Recognition of the copper chaperone CopZ by a helical minibinder

The target was the copper chaperone CopZ from Bacteroidota, and the binder was a 93-residue miniprotein. All structures and outcomes described here were computed, and remain predictions unverified by experiment.

Target sequence: MKTIIEIQNLKCGGCEKTITDNLSKIAGVSDVVVDHETSTVNLEYVSEDSLRKVIEKLSKLGYPVTGEKNDIGKKATSYVSCMIGKITS

Starting design: KKKKKFKKKFKRIAKLLKGGTNKEVQELLIEAQIMPEELQEDYADEIDEIKNKGEGDDKGEEEIEKLQEEFEKAIKKVIDEIVELILKKANNQ

In silico complex, binder last:
Amino acid sequence: MKTIIEIQNLKCGGCEKTITDNLSKIAGVSDVVVDHETSTVNLEYVSEDSLRKVIEKLSKLGYPVTGEKNDIGKKATSYVSCMIGKITS
Amino acid sequence: KKKKKFKKKFKRIAKLLKGGTNKEVQELLIEAQIMPEELQEDYADEIDEIKNKGEGDDKGEEEIEKLQEEFEKAIKKVIDEIVELILKKANNQ
Repeated sequence: MKTIIEIQNLKCGGCEKTITDNLSKIAGVSDVVVDHETSTVNLEYVSEDSLRKVIEKLSKLGYPVTGEKNDIGKKATSYVSCMIGKITS
Repeated sequence: KKKKKFKKKFKRIAKLLKGGTNKEVQELLIEAQIMPEELQEDYADEIDEIKNKGEGDDKGEEEIEKLQEEFEKAIKKVIDEIVELILKKANNQ
């Protein structure tokens, strides 16, 4: 099954690396492609449980799905996630 | 608010980096200094939105107080965690 997820707080290439690395570790998730210009994550998933884990992980990293609560804490977490991606590149 | 917590952490980083570090760590530090400024702009925008909805009422003041508490936690998180990441990178280089 394929999906395109629009997310918030996606601003740079470091963010893309963090998201790709973290989502690719989720069982039943593959072919993760992140595009910060469109604020989208493309991926394949095998079950609704896998997709639920993707959505939860995105929120924890500071990139909540469009329409979800995006408080100042989520925005702060996204900056930390972005720096981790840059440091591990 | 941001300036108080931000300046203490950056003074510590500046002391550690005065002895010279590699170019990669210096570039990360430059980017890290921008992030608290961007978060403060997000905070200011949210304050402005609250003020534009209902100036001077008790509900607006309560929302601003709550947002300020959330911002203080958020800015501390950004500074502390990013400083720690950069120091670990510098020590491992």

The starting design laid its second and third helices against the target's helical stretch from Ile72 to Ile87. On helix 2, Leu39 sat among target Ile72, Lys75, Ala76 and Tyr79, with Met35 and Glu38 also against Tyr79. Binder Asp42 hydrogen-bonded to that tyrosine, while Glu31 and Glu46 formed salt bridges with target Lys86 and Lys75, respectively. Helix 3 supplied mostly nonpolar contacts, with Val78 on target Ala76 and Glu81, Ile82 and Leu85 along target Val80, Met83 and Ile84. Each candidate below was made from the working design, the best found up to that point, and compared with it.

Candidate 1. Leu39Glu, in helix 2, was predicted to be severely damaging. The leucine had nestled among target Ile72, Lys75, Ala76 and Tyr79, and with glutamate no reliable bound arrangement emerged. A carboxylate is costly to strip of water and probably suited this largely nonpolar site poorly, despite the nearby lysine.

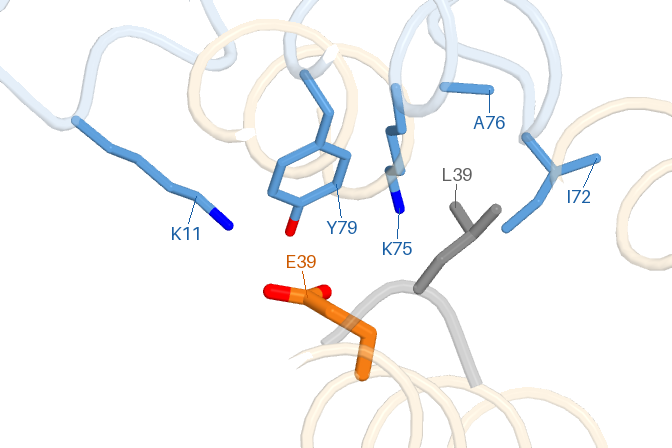
Leu39Glu overlaid on the earlier design's pose, with the old side chain in gray, the new one in orange, and target Lys11, Ile72, Lys75, Ala76 and Tyr79 in blue. Each close-up shows one of several predicted models, with close polar atoms joined by dashes; the text follows the consensus of the predictions, so the two can differ.

Candidate 2. With Asp42Ser, also in helix 2, the design was predicted to bind far worse. The aspartate had rested against target Lys75 and hydrogen-bonded to Tyr79, whereas the variant could not be placed with confidence. Serine can form hydrogen bonds too, but presumably lacked the reach or charge needed here.

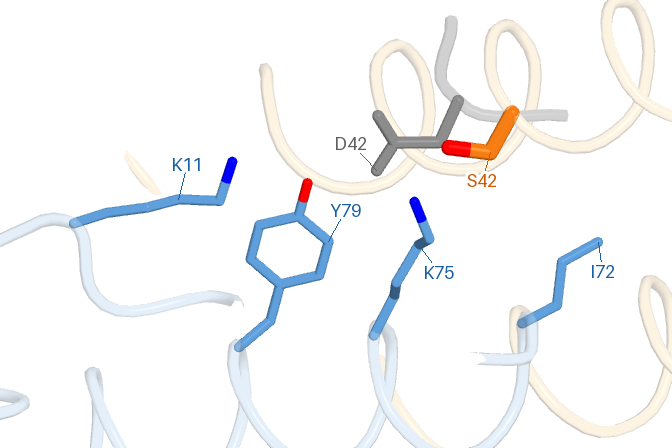
Asp42Ser beside target Lys11, Ile72, Lys75 and Tyr79.

Candidate 3. The helix 3 charge reversal Glu70Arg was predicted to be deleterious. Where glutamate had only grazed target Ile72, arginine formed a salt bridge with target Asp71, and binder Leu85 gained contact with target Ile87. However, binder Asp42 lost its hydrogen bond to target Tyr79, and Glu46 its salt bridge to target Lys75. The new ion pair apparently did not repay those losses.

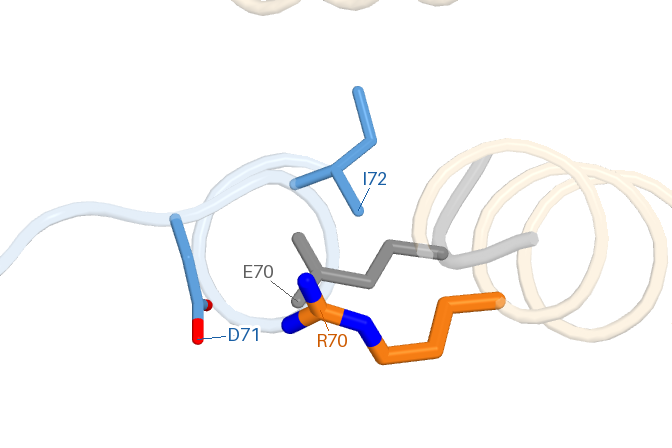
Arg70 in place of Glu70, near target Asp71 and Ile72.

Candidate 4. Ile86Tyr, farther along helix 3, was predicted to be highly deleterious. The isoleucine had made only marginal contact with target Ile87, yet the variant had no dependable binding mode. So little contact does not explain the result; the larger ring may have disturbed the binder's own packing.

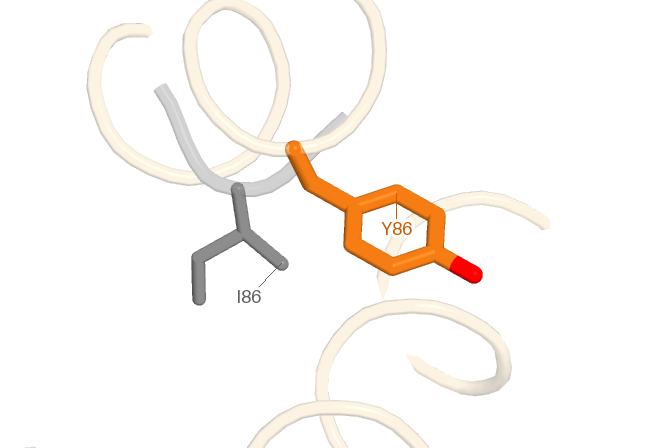
Ile86Tyr overlaid on the earlier design's pose, with no target residue close enough to be drawn.

Candidate 5. The Leu39Phe variant was predicted to bind much worse. Leucine's fit against target Ile72, Lys75, Ala76 and Tyr79 gave way to an uncertain placement of the binder. Because phenylalanine is also hydrophobic, the site seemed to select for size and shape as well as nonpolar character.

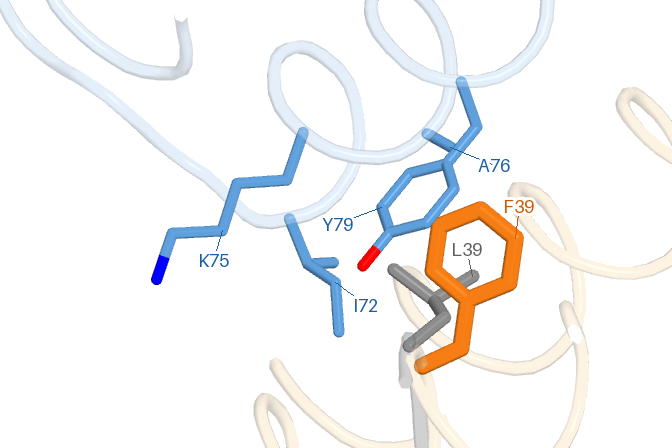
Leu39Phe among target Ile72, Lys75, Ala76 and Tyr79.

Candidate 6. At the same position, Leu39Arg was predicted to be very damaging. No convincing complex was obtained. Arginine would bring a long, positively charged side chain into the space leucine had filled beside target Lys75, plausibly adding repulsion to a poor fit.

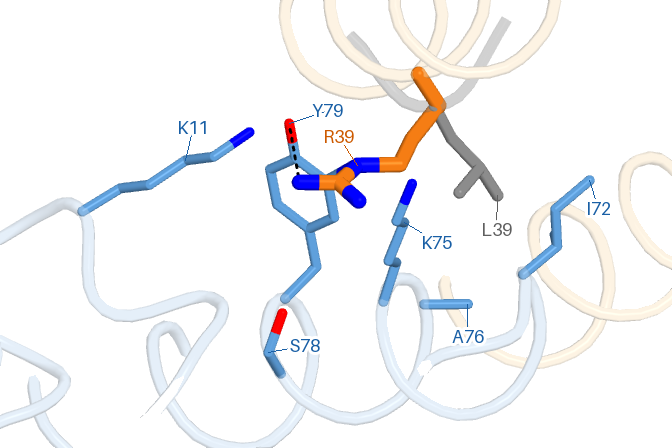
Leu39Arg with target Lys11, Ile72, Lys75, Ala76, Ser78 and Tyr79.

Candidate 7. Glu81Tyr, in helix 3, was predicted to be strongly deleterious. The glutamate had lain against target Val80, and the tyrosine variant found no well-defined position on the target. A ring might seem a natural partner for valine, but glutamate's flexibility or charge may have mattered more.

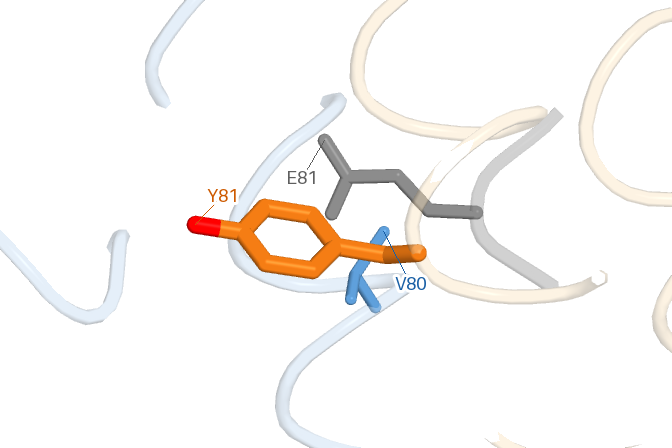
Glu81Tyr next to target Val80.

Candidate 8. Shortening a helix 2 side chain by Glu46Asp was predicted to be neutral. Aspartate kept the salt bridge to target Lys75, suggesting that the flexible lysine could meet a carboxylate at either length. The mutation was not kept, and the starting sequence remained the working design.

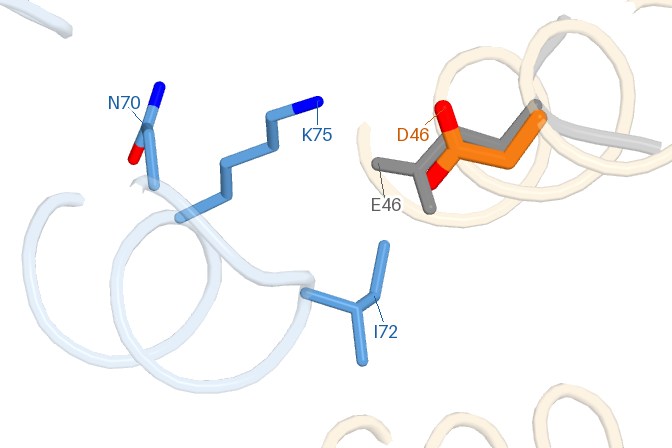
Glu46Asp near target Asn70, Ile72 and Lys75.

Candidate 9. Glu38Met, in helix 2, was predicted to be highly advantageous. Glutamate had leaned on target Tyr79, and methionine kept that contact while also reaching Lys11 in a target loop. Its flexible, nonpolar chain probably suited both the aromatic ring and the lysine's hydrocarbon stem. Binder Met35 gained contact with target Lys86, and Leu85 with target Ile87, although Ala74 left target Ile72 and Lys77 lost its hydrogen bond to target Thr77. This candidate became the working design.

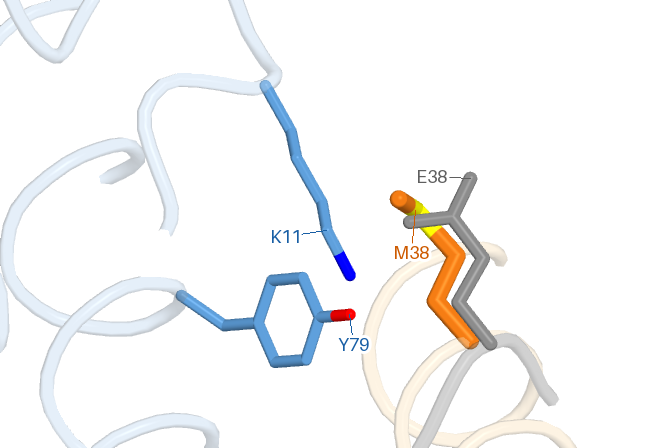
Met38 in place of Glu38, with target Lys11 and Tyr79.

Candidate 10. In the new working design, Glu70Asp was predicted to be tolerated, with no clear gain or loss. Either acid merely brushed target Ile72, and binder Lys77 regained its hydrogen bond to target Thr77. Side-chain length seemed to matter little at this edge of the interface while the negative charge remained. Glu70 was retained.

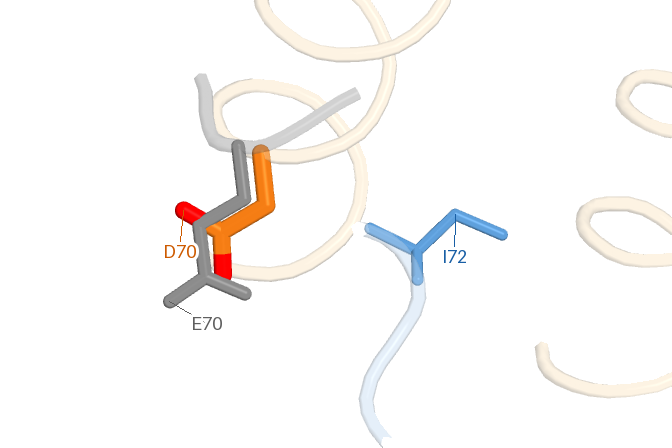
Glu70Asp beside target Ile72.

Candidate 11. Phe71Met, the next position in helix 3, was predicted to make the design bind far worse. Phenylalanine had only skimmed target Ile72, and methionine made no persistent target contact. Binder Tyr43 gained contact with target Ile72 and Val78 with target Val80, while Leu67 parted from Ile72 and Met35 from target Lys86. These scattered shifts suggested that the ring had helped to hold the binder's helices in position.

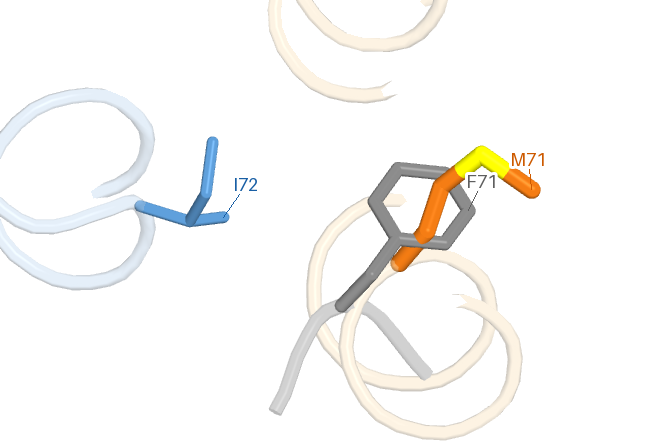
Phe71Met and target Ile72.

Candidate 12. Lys77Phe, in helix 3, was predicted to be beneficial. In the working design the lysine made only slight contact with target Thr77, whereas phenylalanine settled against target Ala76 and Val80. Binder Ala74 returned to target Ile72, and Leu85 gained contact with target Met83. The ring probably helped by covering a nonpolar patch that lysine had left unused. The mutation joined Glu38Met in the working design.

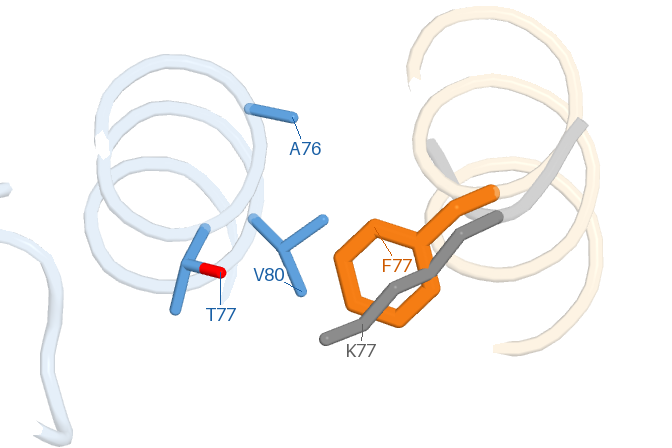
Phe77 in place of Lys77, with target Ala76, Thr77 and Val80.

Candidate 13. The isomeric exchange Leu39Ile was predicted to be severely deleterious. Isoleucine still touched target Ala76 and Tyr79 but no longer met Ile72 or Lys75. Binder Tyr43 and Glu46 picked up contact with Ile72, while Met35 lost target Cys82 and Lys86, and Asp42 lost a salt bridge it had by then formed with target Lys11. Branching closer to the backbone apparently kept isoleucine from filling the site as leucine did.

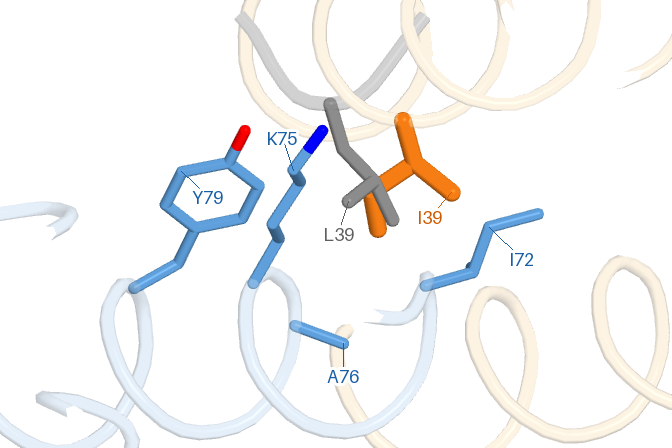
Leu39Ile with target Ile72, Lys75, Ala76 and Tyr79.

Candidate 14. Asp42Val was predicted to be highly damaging. Valine lay against target Ile72 and Lys75, but could supply neither the salt bridge to target Lys11 nor the hydrogen bond to target Tyr79. Binder Phe71 gained contact with Ile72, while Leu39 lost Lys75 and Met35 lost target Cys82 and Lys86. Together with the serine variant, this pointed to a need for the carboxylate.

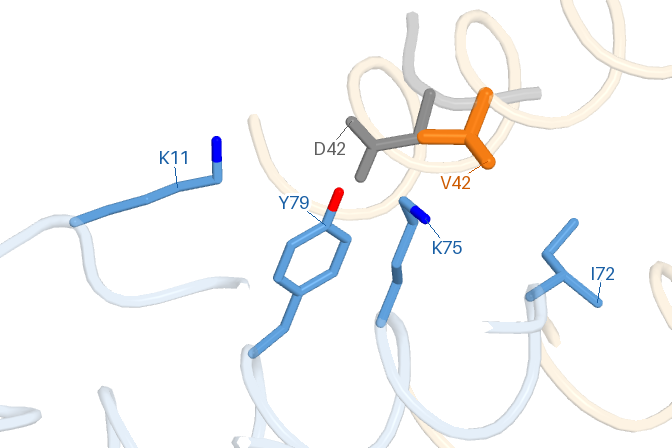
Asp42Val among target Lys11, Ile72, Lys75 and Tyr79.

Candidate 15. With Leu39Gln, the design was predicted to bind much worse. Glutamine held on to target Tyr79 alone, giving up Ile72, Lys75 and Ala76. Binder Met35 also withdrew from target Cys82 and Lys86, and Ala74 from target Ile72. Even without a charge, a polar end group seemed a poor substitute for leucine's branched hydrocarbon tip.

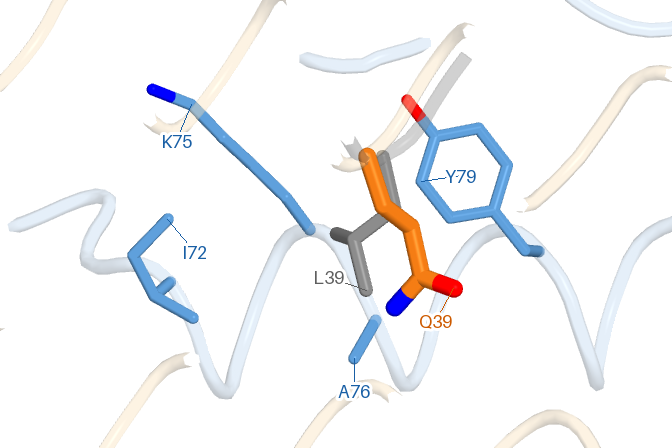
Leu39Gln beside target Ile72, Lys75, Ala76 and Tyr79.

Candidate 16. Val78Tyr, in helix 3, was predicted to be strongly deleterious. Valine had sat on target Ala76, whereas tyrosine extended to target Tyr79, Val80 and Met83, and binder Ile82 gained contact with Val80. In exchange, binder Phe77 lost Ala76, Leu85 lost Met83, and Met35 lost target Lys86. The large ring probably made its own contacts at the expense of the surrounding fit.

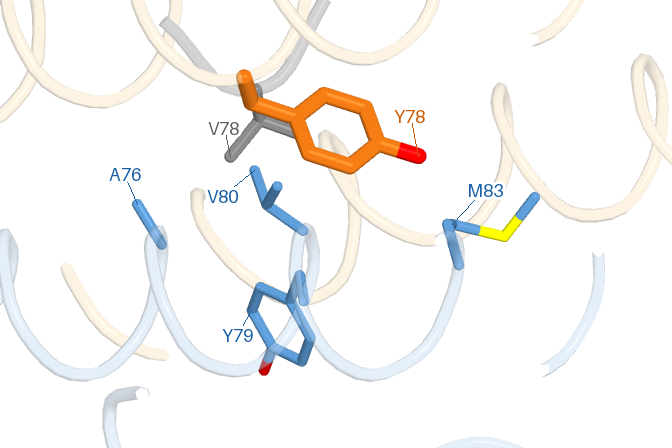
Val78Tyr with target Ala76, Tyr79, Val80 and Met83.

Candidate 17. Glu81Ile was predicted to be very damaging. Isoleucine rested on target Val80 just as glutamate had, so the contacts offered no explanation. As with tyrosine, the loss of a charged, flexible side chain may have been responsible.

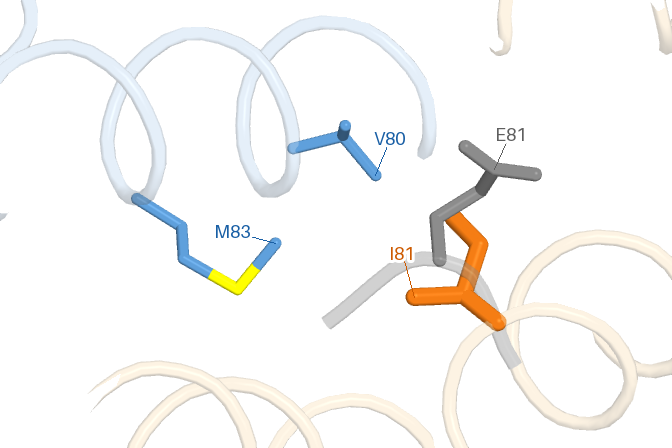
Glu81Ile near target Val80 and Met83.

The best design overall was candidate 12, which carried Glu38Met/Lys77Phe. It was predicted to bind far better than the starting design, and its interface was modelled with confidence.

Final design: KKKKKFKKKFKRIAKLLKGGTNKEVQELLIEAQIMPEMLQEDYADEIDEIKNKGEGDDKGEEEIEKLQEEFEKAIKFVIDEIVELILKKANNQ

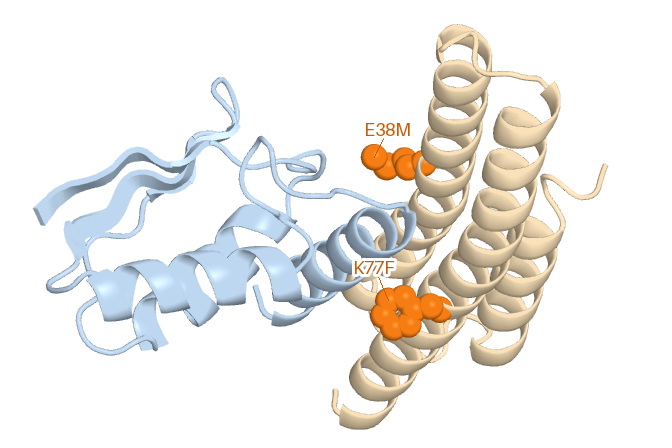
The whole final complex, with the target in pale blue, the binder in pale orange, and the side chains that differ from the start, Met38 and Phe77, as orange spheres.

Against this target, the predictions favored a closely fitted nonpolar interface bordered by acidic side chains. Binder position 39 called for leucine, set among target Ile72, Lys75, Ala76 and Tyr79; the charged, polar, aromatic and isomeric replacements all fared much worse. Position 42 favored aspartate, which engaged target Lys11 and Tyr79, while either acid at position 46 could pair with target Lys75. The gains came from methionine at 38, against target Lys11 and Tyr79, and phenylalanine at 77, over target Ala76 and Val80. Binder Leu28, Glu31, Met35, Ile82 and Leu85 covered the target's far end, from Cys82 to Ile87, but were never varied, so their preferences remained untested.

The predictions also favored keeping a compact valine at 78, glutamate at 81 and an acid at 70, along with Phe71 and Ile86, which mattered despite scant target contact. They argued against adding bulk or hydrophobicity indiscriminately, and against any new contact that came at the cost of the established ones around it.